The target is S-adenosylmethionine decarboxylase from Flavobacteriaceae.

Target sequence: MKKNNEKYIALKAEMFHFDTWLSTTNTDQLKHELETLLIDSGFNIVNFIEHNFPIKGYTAVWLLAESHLAIHTFPDQEKTYLQISSCNENKLAVLKQKIKIT

Starting nanobody, numbered sequentially along its chain: QVQLQESGGGLVQAGGSLRLSCAASGRTSIIFVMGWFRQAPGKEREFVAAVRLLTGDTYNADSVKGRFTISRDNAKNTVSLQMNSLKPEDTAVYYCAANTNYSTDKDEIKYWGQGTQVTVSS

In silico complex, binder last:
């Protein structure tokens, strides 16, 4: 008995995003904790690019299998901007919850 | 491996204030949360307050809400507990705690300090 056809569910080209401010500019802490957050949220890290601007701050980008996470530190204001976009809404939702623990 | 050292404990009259400090040393980049627990004689160690190092978000136990404030200073490896309006029932050994995940469950805390005595007299 042949199986009937299976419907293909076309993937919608859609991006979800989240941004927030972090209160640390410690680059070792940022790298370690954000990498752990990404892995624990189910993201696959494909590559990592960073640059230290000695006066202006530190910038880093994690390339993920389906998106990216980026940070930029503002040392004179003791805060760090975080931005992530992903086509995987569920992984993004998990990461958003882990950043805001109660 | 992380070491935690508390300071600032002592004897204070009811209604008074104390400020505790905890300095972390060693591999501090692996710490996600730092906080305070306390243990009164004959009681189990209980959560007091914590700060999430990445975000600066703070969490207080209900019994100390409004009276105790946890903060992190610019050094990033030091947290403080400001204790105001102290009561005799706040008498306990206060322990600094640090964890390498987001849990504040006492059985999951990875690093403990040696403790500092806080005594509140009537």
């Amino acid at each position: 008995m042949k199986k009937n056809n299976e419907k293909y569910i076309a993937l919608k080209a859609e991006m979800f995003h989240f941004d927030t401010w972090l209160s640390t500019t410690n680059t070792d802490q940022l790298k370690h904790e954000l990498e752990t957050l990404l892995i624990d949220s189910g993201f696959n890290i494909v590559n990592f690019i960073e640059h230290n601007f000695p006066i202006k701050g530190y910038t880093a980008v994690w390339l993920l299998a389906e998106s990216h996470l980026a940070i930029h530190t503002f040392p004179d204001q003791e805060k760090t901007y975080l931005q992530i976009s992903s086509c995987n809404e569920n992984k993004l939702a998990v990461l958003k919850q882990k950043i805001k623990i109660t | 491996q992380v070491q935690l050292q508390e300071s600032g404990g002592g004897l204070v009259q009811a209604g008074g204030s104390l400020r505790l400090s905890c300095a972390a040393s060693g591999r501090t980049s692996i710490i996600f949360v730092m906080g305070w627990f306390r243990q009164a004689p004959g009681k189990e160690r209980e959560f007091v307050a914590a700060v999430r190092l990445l975000t600066g978000d703070t969490y207080n136990a209900d019994s100390v809400k409004g009276r105790f404030t946890i903060s992190r200073d610019n050094a990033k490896n030091t947290v403080s507990l400001q204790m105001n309006s102290l009561k005799p029932e706040d008498t306990a050994v206060y322990y600094c705690a640090a964890n390498t995940n987001y849990s504040t469950d006492k059985d999951e805390i990875k690093y403990w300090g040696q403790g500092t005595q806080v005594t509140v007299s009537s």

All structures and effects on binding described here come from computational prediction, not from measurement.

Q: The binder's Thr55, in CDR2, rests against target Ile99 and hydrogen-bonds through its backbone to Ser23. What does T55N do?

A: Predicted affinity decreases sharply, and the candidate cannot be placed reliably on the target. Asparagine lacks threonine's methyl group, which may matter for packing in this setting. The starting design remains the parent sequence, the best so far and the basis for further swaps.

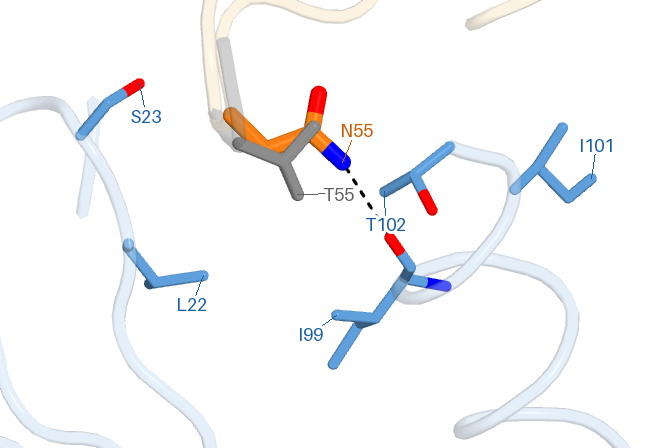
T55N near target Leu22, Ser23 and Ile99, with the old side chain gray, the new one orange and target residues blue. Only one of the repeated predictions is pictured each time, with dashes for its possible hydrogen bonds; a bond that most other predictions lack is treated as absent in the text.

Q: Binder Phe32, in CDR1, lies against target His32, Glu33 and Thr36, while the backbone of binder Gly56 bonds to target Ser23. How does F32H/G56R fare?

A: It underperforms badly in silico, with no dependable binding geometry. Histidine may be too polar for that helix surface, or arginine may crowd CDR2, but the pair cannot separate these explanations.

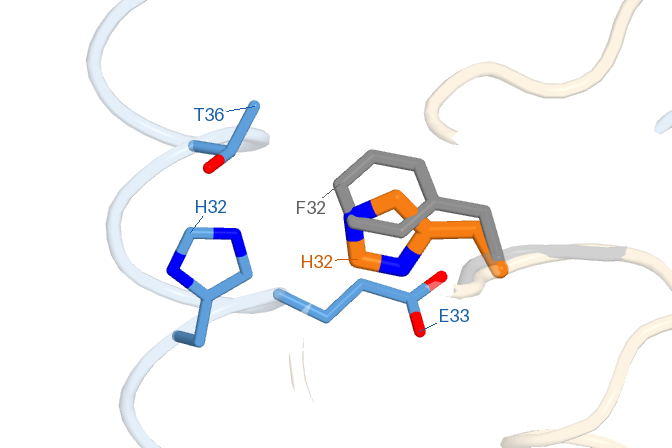
F32H overlaid on the parent's pose, beside target His32, Glu33 and Thr36.

Q: Ile30 in the binder's CDR1 touches target His32. What follows from I30T?

A: The swap is predicted to be harmless, but brings no gain and is not kept. Threonine still touches target His32, suggesting that a smaller, more polar branched side chain can serve here.

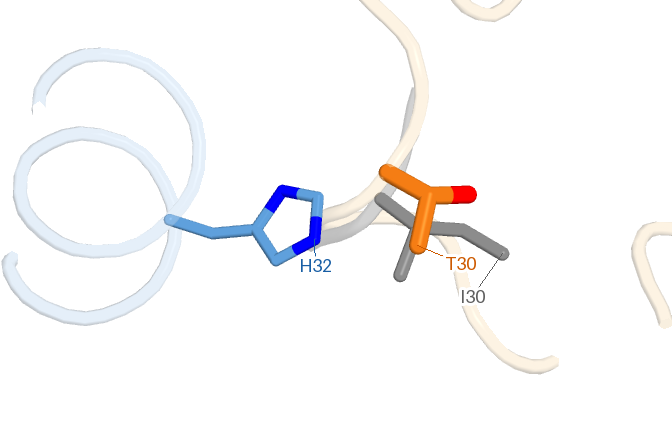
I30T next to target His32.

Q: Binder Tyr59, in CDR2, contacts target Ile101 and Thr102 and hydrogen-bonds to the Ile101 backbone. What is the effect of Y59R?

A: Predicted affinity increases, and this candidate becomes the parent sequence. Arginine keeps both packing contacts and bonds to the backbone of target Thr102 instead. Its long, flexible side chain and charged tip plausibly suit the end of the target chain.

Elsewhere, binder Leu54 reaches target Ile99 as binder Arg52 stops packing there. Binder Asn74 gains a hydrogen bond to the target's Ser23 backbone, and binder Tyr102 gains one to target Asp40, so part of the benefit may be indirect.

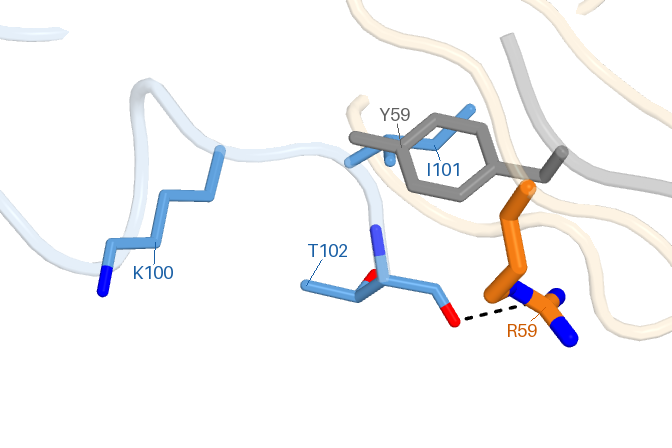
Y59R beside target Lys100, Ile101 and Thr102.

Q: In CDR3, binder Tyr102 sits against target Leu37 and Lys98 and hydrogen-bonds to Asp40. What happens with Y102R?

A: This swap is predicted to be harmful and is dropped. Arginine forms no salt bridge with target Asp40, instead packing and hydrogen-bonding at target Lys98 and Thr102. That brings its positive charge close to the lysine's. Repulsion, together with the lost Leu37 and Asp40 contacts, probably outweighs the new bonds.

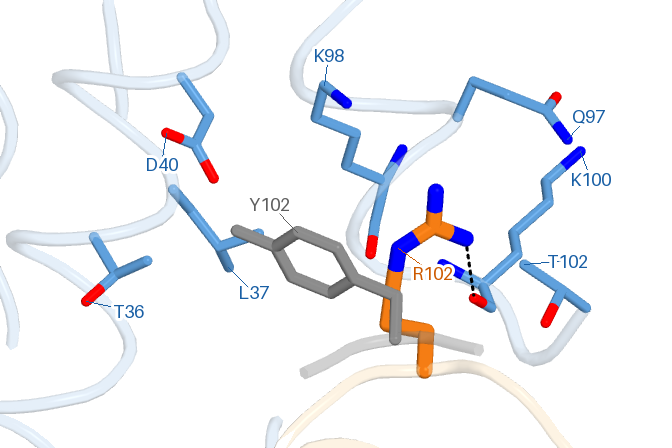
Y102R among target Leu37, Asp40, Lys98 and Thr102.

Q: Binder Ser29, in CDR1, touches target Asp28, and binder Thr55 leans on target Ile99. How does S29F/T55N compare with the parent sequence?

A: It outperforms the parent sequence in silico, and both swaps are carried forward. Phe29 spreads across target Asp28, Gln29 and His32. Asn55 meets target Leu22 and hydrogen-bonds to the Ile99 backbone, while its own backbone bonds to Ser23. Binder Asp57 also reaches target Ile101, though binder Asn74 loses its bond to Ser23.

Broader coverage of the helix by the ring is a plausible benefit. However, T55N alone fared badly before Arg59 was present, and S29F is untested alone, so neither swap can take the credit. The effect of Asn55 appears to depend on its surroundings.

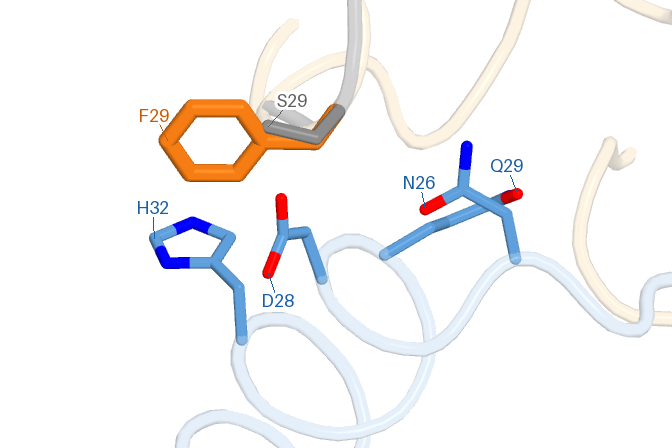
S29F against target Asp28, Gln29 and His32.

Q: Binder Val51 and Thr58, both in CDR2, only graze target Ile101. What comes of V51P/T58I?

A: Predicted affinity falls steeply, and no convincing complex emerges. Such marginal contacts do not explain the loss. Proline removes a backbone hydrogen-bond donor and might distort the start of CDR2, although T58I could also contribute.

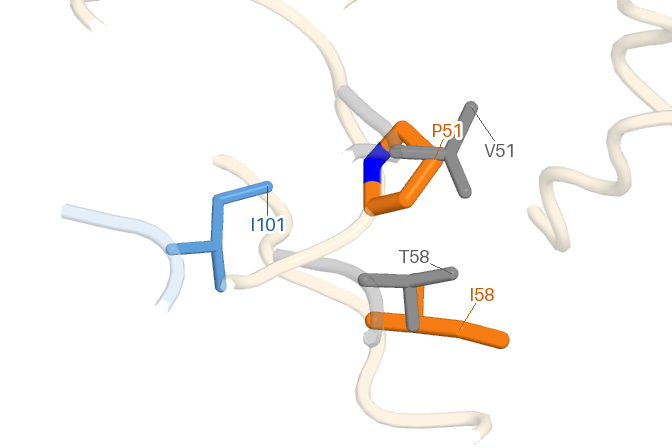
V51P/T58I superimposed on the parent's pose near target Ile101.

Q: Binder Ile31, in CDR1, makes only glancing contact with target Gln29 and Glu33. What does I31N do?

A: It is predicted to be very harmful, leaving the binder's placement uncertain. Direct contacts offer little explanation; perhaps isoleucine's hydrophobic bulk supports the shape of CDR1.

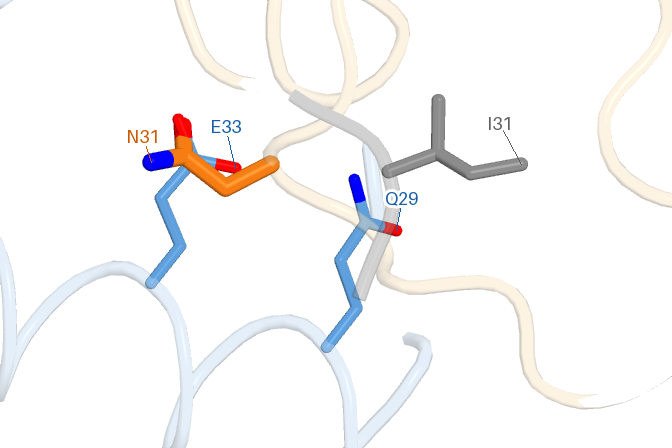
I31N overlaid on the parent's pose, near target Gln29 and Glu33.

Q: Binder Leu54, in CDR2, nestles against target Leu22, Glu33 and Ile99 and shares a backbone hydrogen bond with Ser23. Binder Tyr102 contacts target Leu37, Asp40 and Lys98. How does L54N/Y102F fare?

A: The candidate greatly underperforms in silico and yields no trustworthy pose. Asparagine puts a polar group between hydrophobic neighbours, and phenylalanine lacks the hydroxyl for bonding to target Asp40. Either could be responsible.

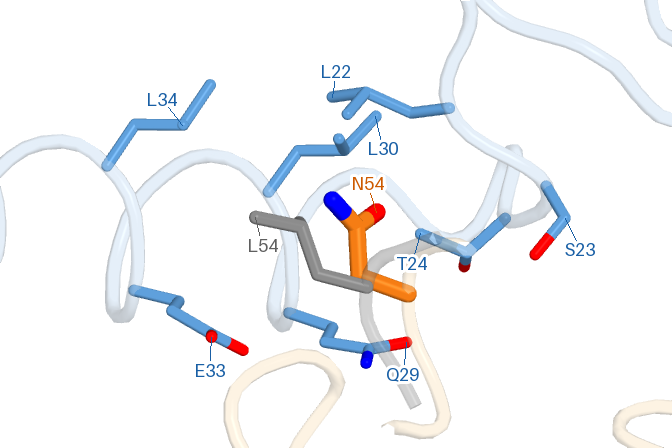
L54N placed on the parent's pose, near target Leu22, Ser23 and Glu33.

Q: Binder Phe29 covers target Asp28, Gln29 and His32, and binder Leu54 meets target Leu22, Ser23, Glu33 and Ile99. What about F29L/L54V?

A: Predicted affinity decreases greatly, and the binding mode is unresolved. Both replacements are hydrophobic but smaller, which suggests that reach or shape matters at one or both positions.

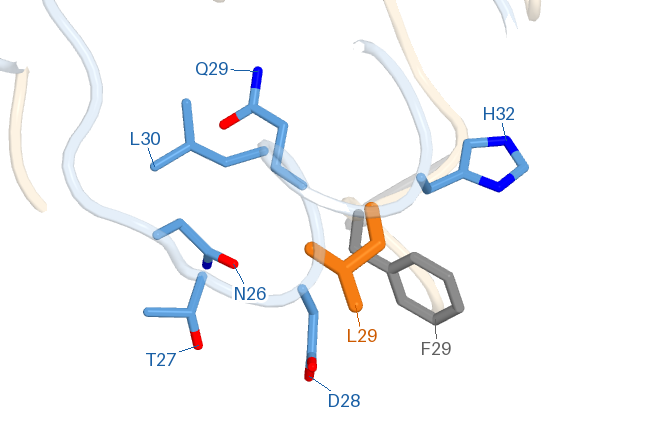
F29L superimposed on the parent's pose, beside target Asp28, Gln29 and His32.

Q: Binder Phe32 presses on the helix bearing target His32, Glu33 and Thr36. What is the result of F32Q?

A: The swap is predicted to be strongly harmful. Of those partners, glutamine retains only Glu33. Binder Tyr102 also loses target Leu37 and Asp40, though it gains a hydrogen bond to Lys98. The Phe32 ring may both cover the helix and help position CDR3.

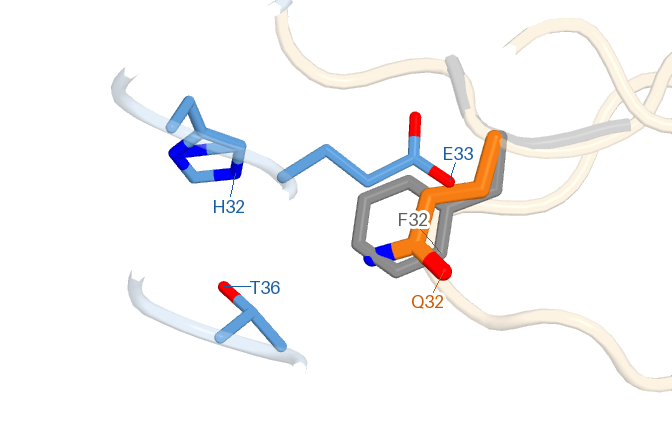
F32Q facing target His32, Glu33 and Thr36.

Q: With binder Phe29 on target Asp28, Gln29 and His32, and binder Leu54 against target Leu22, Glu33 and Ile99, what does F29L/L54S do?

A: It underperforms by a wide margin in silico, without settling into a reliable complex. Serine would give up most of leucine's nonpolar packing, but its effect cannot be separated from that of F29L.

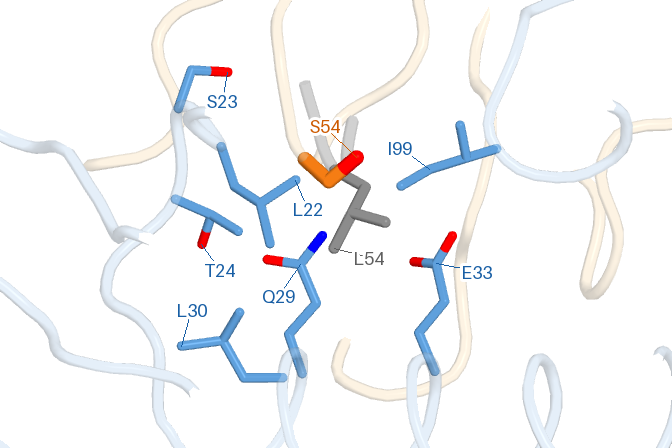
L54S overlaid on the parent's pose, near target Leu22, Ser23, Glu33 and Ile99.

Q: Binder Ile31 brushes target Gln29 and Glu33, while binder Tyr102 lies on target Leu37 and Lys98 and bonds to Asp40. What follows from I31K/Y102L?

A: There is a large decrease in predicted affinity, and the modelled arrangement is too uncertain to read. Lysine may disturb CDR1, as asparagine might at the same position, and leucine cannot reproduce tyrosine's hydrogen bond.

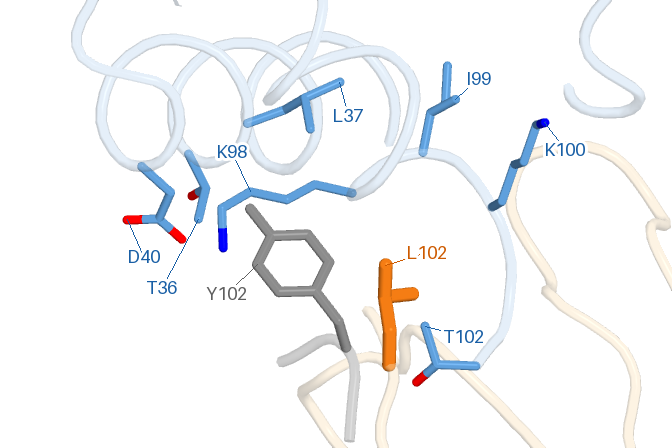
Y102L near target Leu37, Asp40 and Lys98.

Q: Binder Phe32 contacts target His32, Glu33 and Thr36, and binder Leu54 sits against target Leu22, Glu33 and Ile99. How does F32L/L54Y compare with the parent sequence?

A: The pair is predicted to be very harmful, and no credible pose is found. Tyrosine may be too bulky for the Leu54 site, or losing the ring at binder position 32 may be enough.

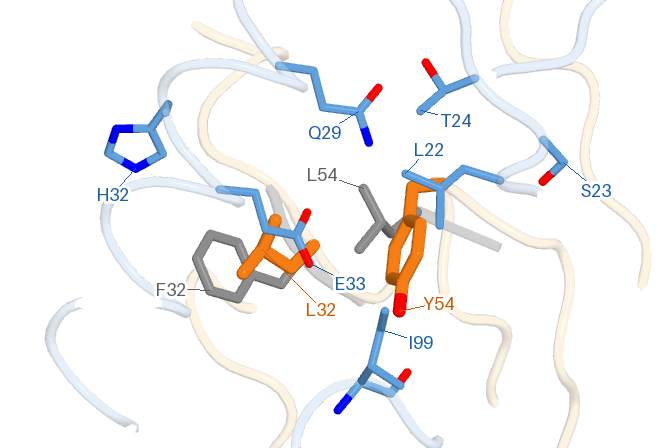
F32L/L54Y placed on the parent's pose, among target Leu22, His32, Glu33 and Ile99.

Q: What does F32L do alone, replacing the binder ring that lies on target His32, Glu33 and Thr36?

A: Predicted affinity drops sharply, again without a well-defined complex. This swap therefore needs no help from L54Y to do damage. Since glutamine also fares poorly, the site seems to favor a broad aromatic face over either a polar or an aliphatic side chain.

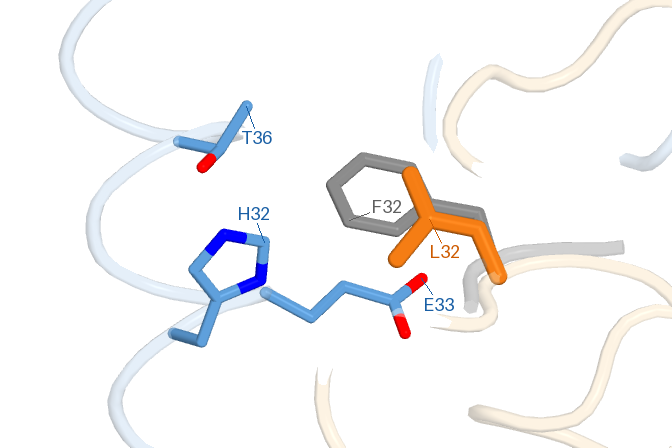
F32L beside target His32, Glu33 and Thr36.

Q: Binder Phe29 spans target Asp28, Gln29 and His32, and the backbone of binder Gly56 bonds to target Ser23. What happens with F29L/G56S?

A: This candidate underperforms severely in silico. Ser56 keeps the backbone bond and adds another to target Ser23. Leu29 holds target Asp28 and Gln29 but loses His32, as do binder Ile30 and Phe32. Weaker helix packing may outweigh the added bond, although serine could also strain a turn suited to glycine.

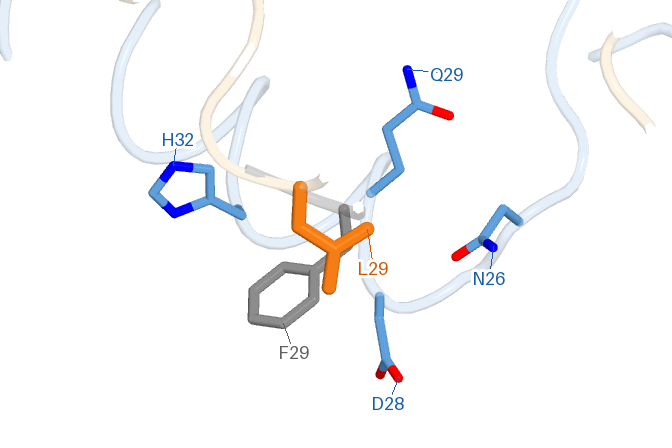
F29L near target Asp28, Gln29 and His32.

The best design overall carries S29F/T55N/Y59R. It far outperforms the starting nanobody in silico, with moderate confidence in its predicted interface.

Final sequence: QVQLQESGGGLVQAGGSLRLSCAASGRTFIIFVMGWFRQAPGKEREFVAAVRLLNGDTRNADSVKGRFTISRDNAKNTVSLQMNSLKPEDTAVYYCAANTNYSTDKDEIKYWGQGTQVTVSS

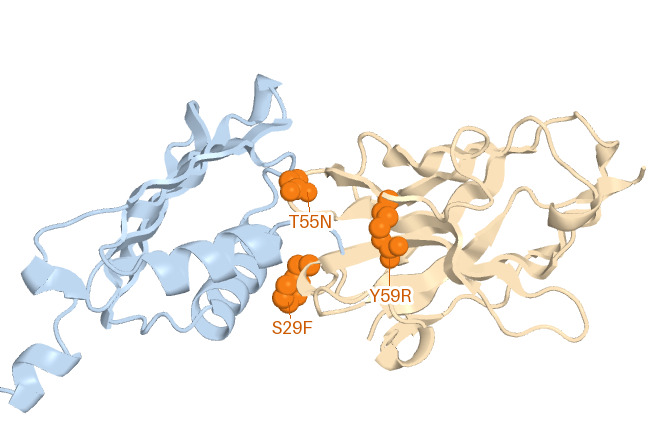
The final complex, with the target pale blue, the binder pale orange and side chains that differ from the start as orange spheres.

The predictions favor a binder that covers the target helix from Asp28 to Asp40 with aromatic side chains: phenylalanine at binder positions 29 and 32, and tyrosine at 102 to touch target Leu37 and bond to Asp40. The evidence is most direct for Phe32, whereas position 29 changes only alongside other swaps.

In CDR2, they favor hydrophobic Leu54 against target Leu22 and Ile99, and a long hydrogen-bond donor, Arg59, at the target's C-terminus. Asn55 fits in the company of Phe29 and Arg59. Binder Gly56 keeps a backbone bond to target Ser23, and binder Arg52, never varied, keeps a salt bridge to target Glu33.

Binder position 30 tolerates threonine. The predictions argue against positive charge at binder position 102, near target Lys98, against replacing Phe32, and against making Ile31 polar. On the weaker evidence of paired swaps, they also discourage shrinking Phe29, altering Leu54 or Gly56, and introducing V51P/T58I.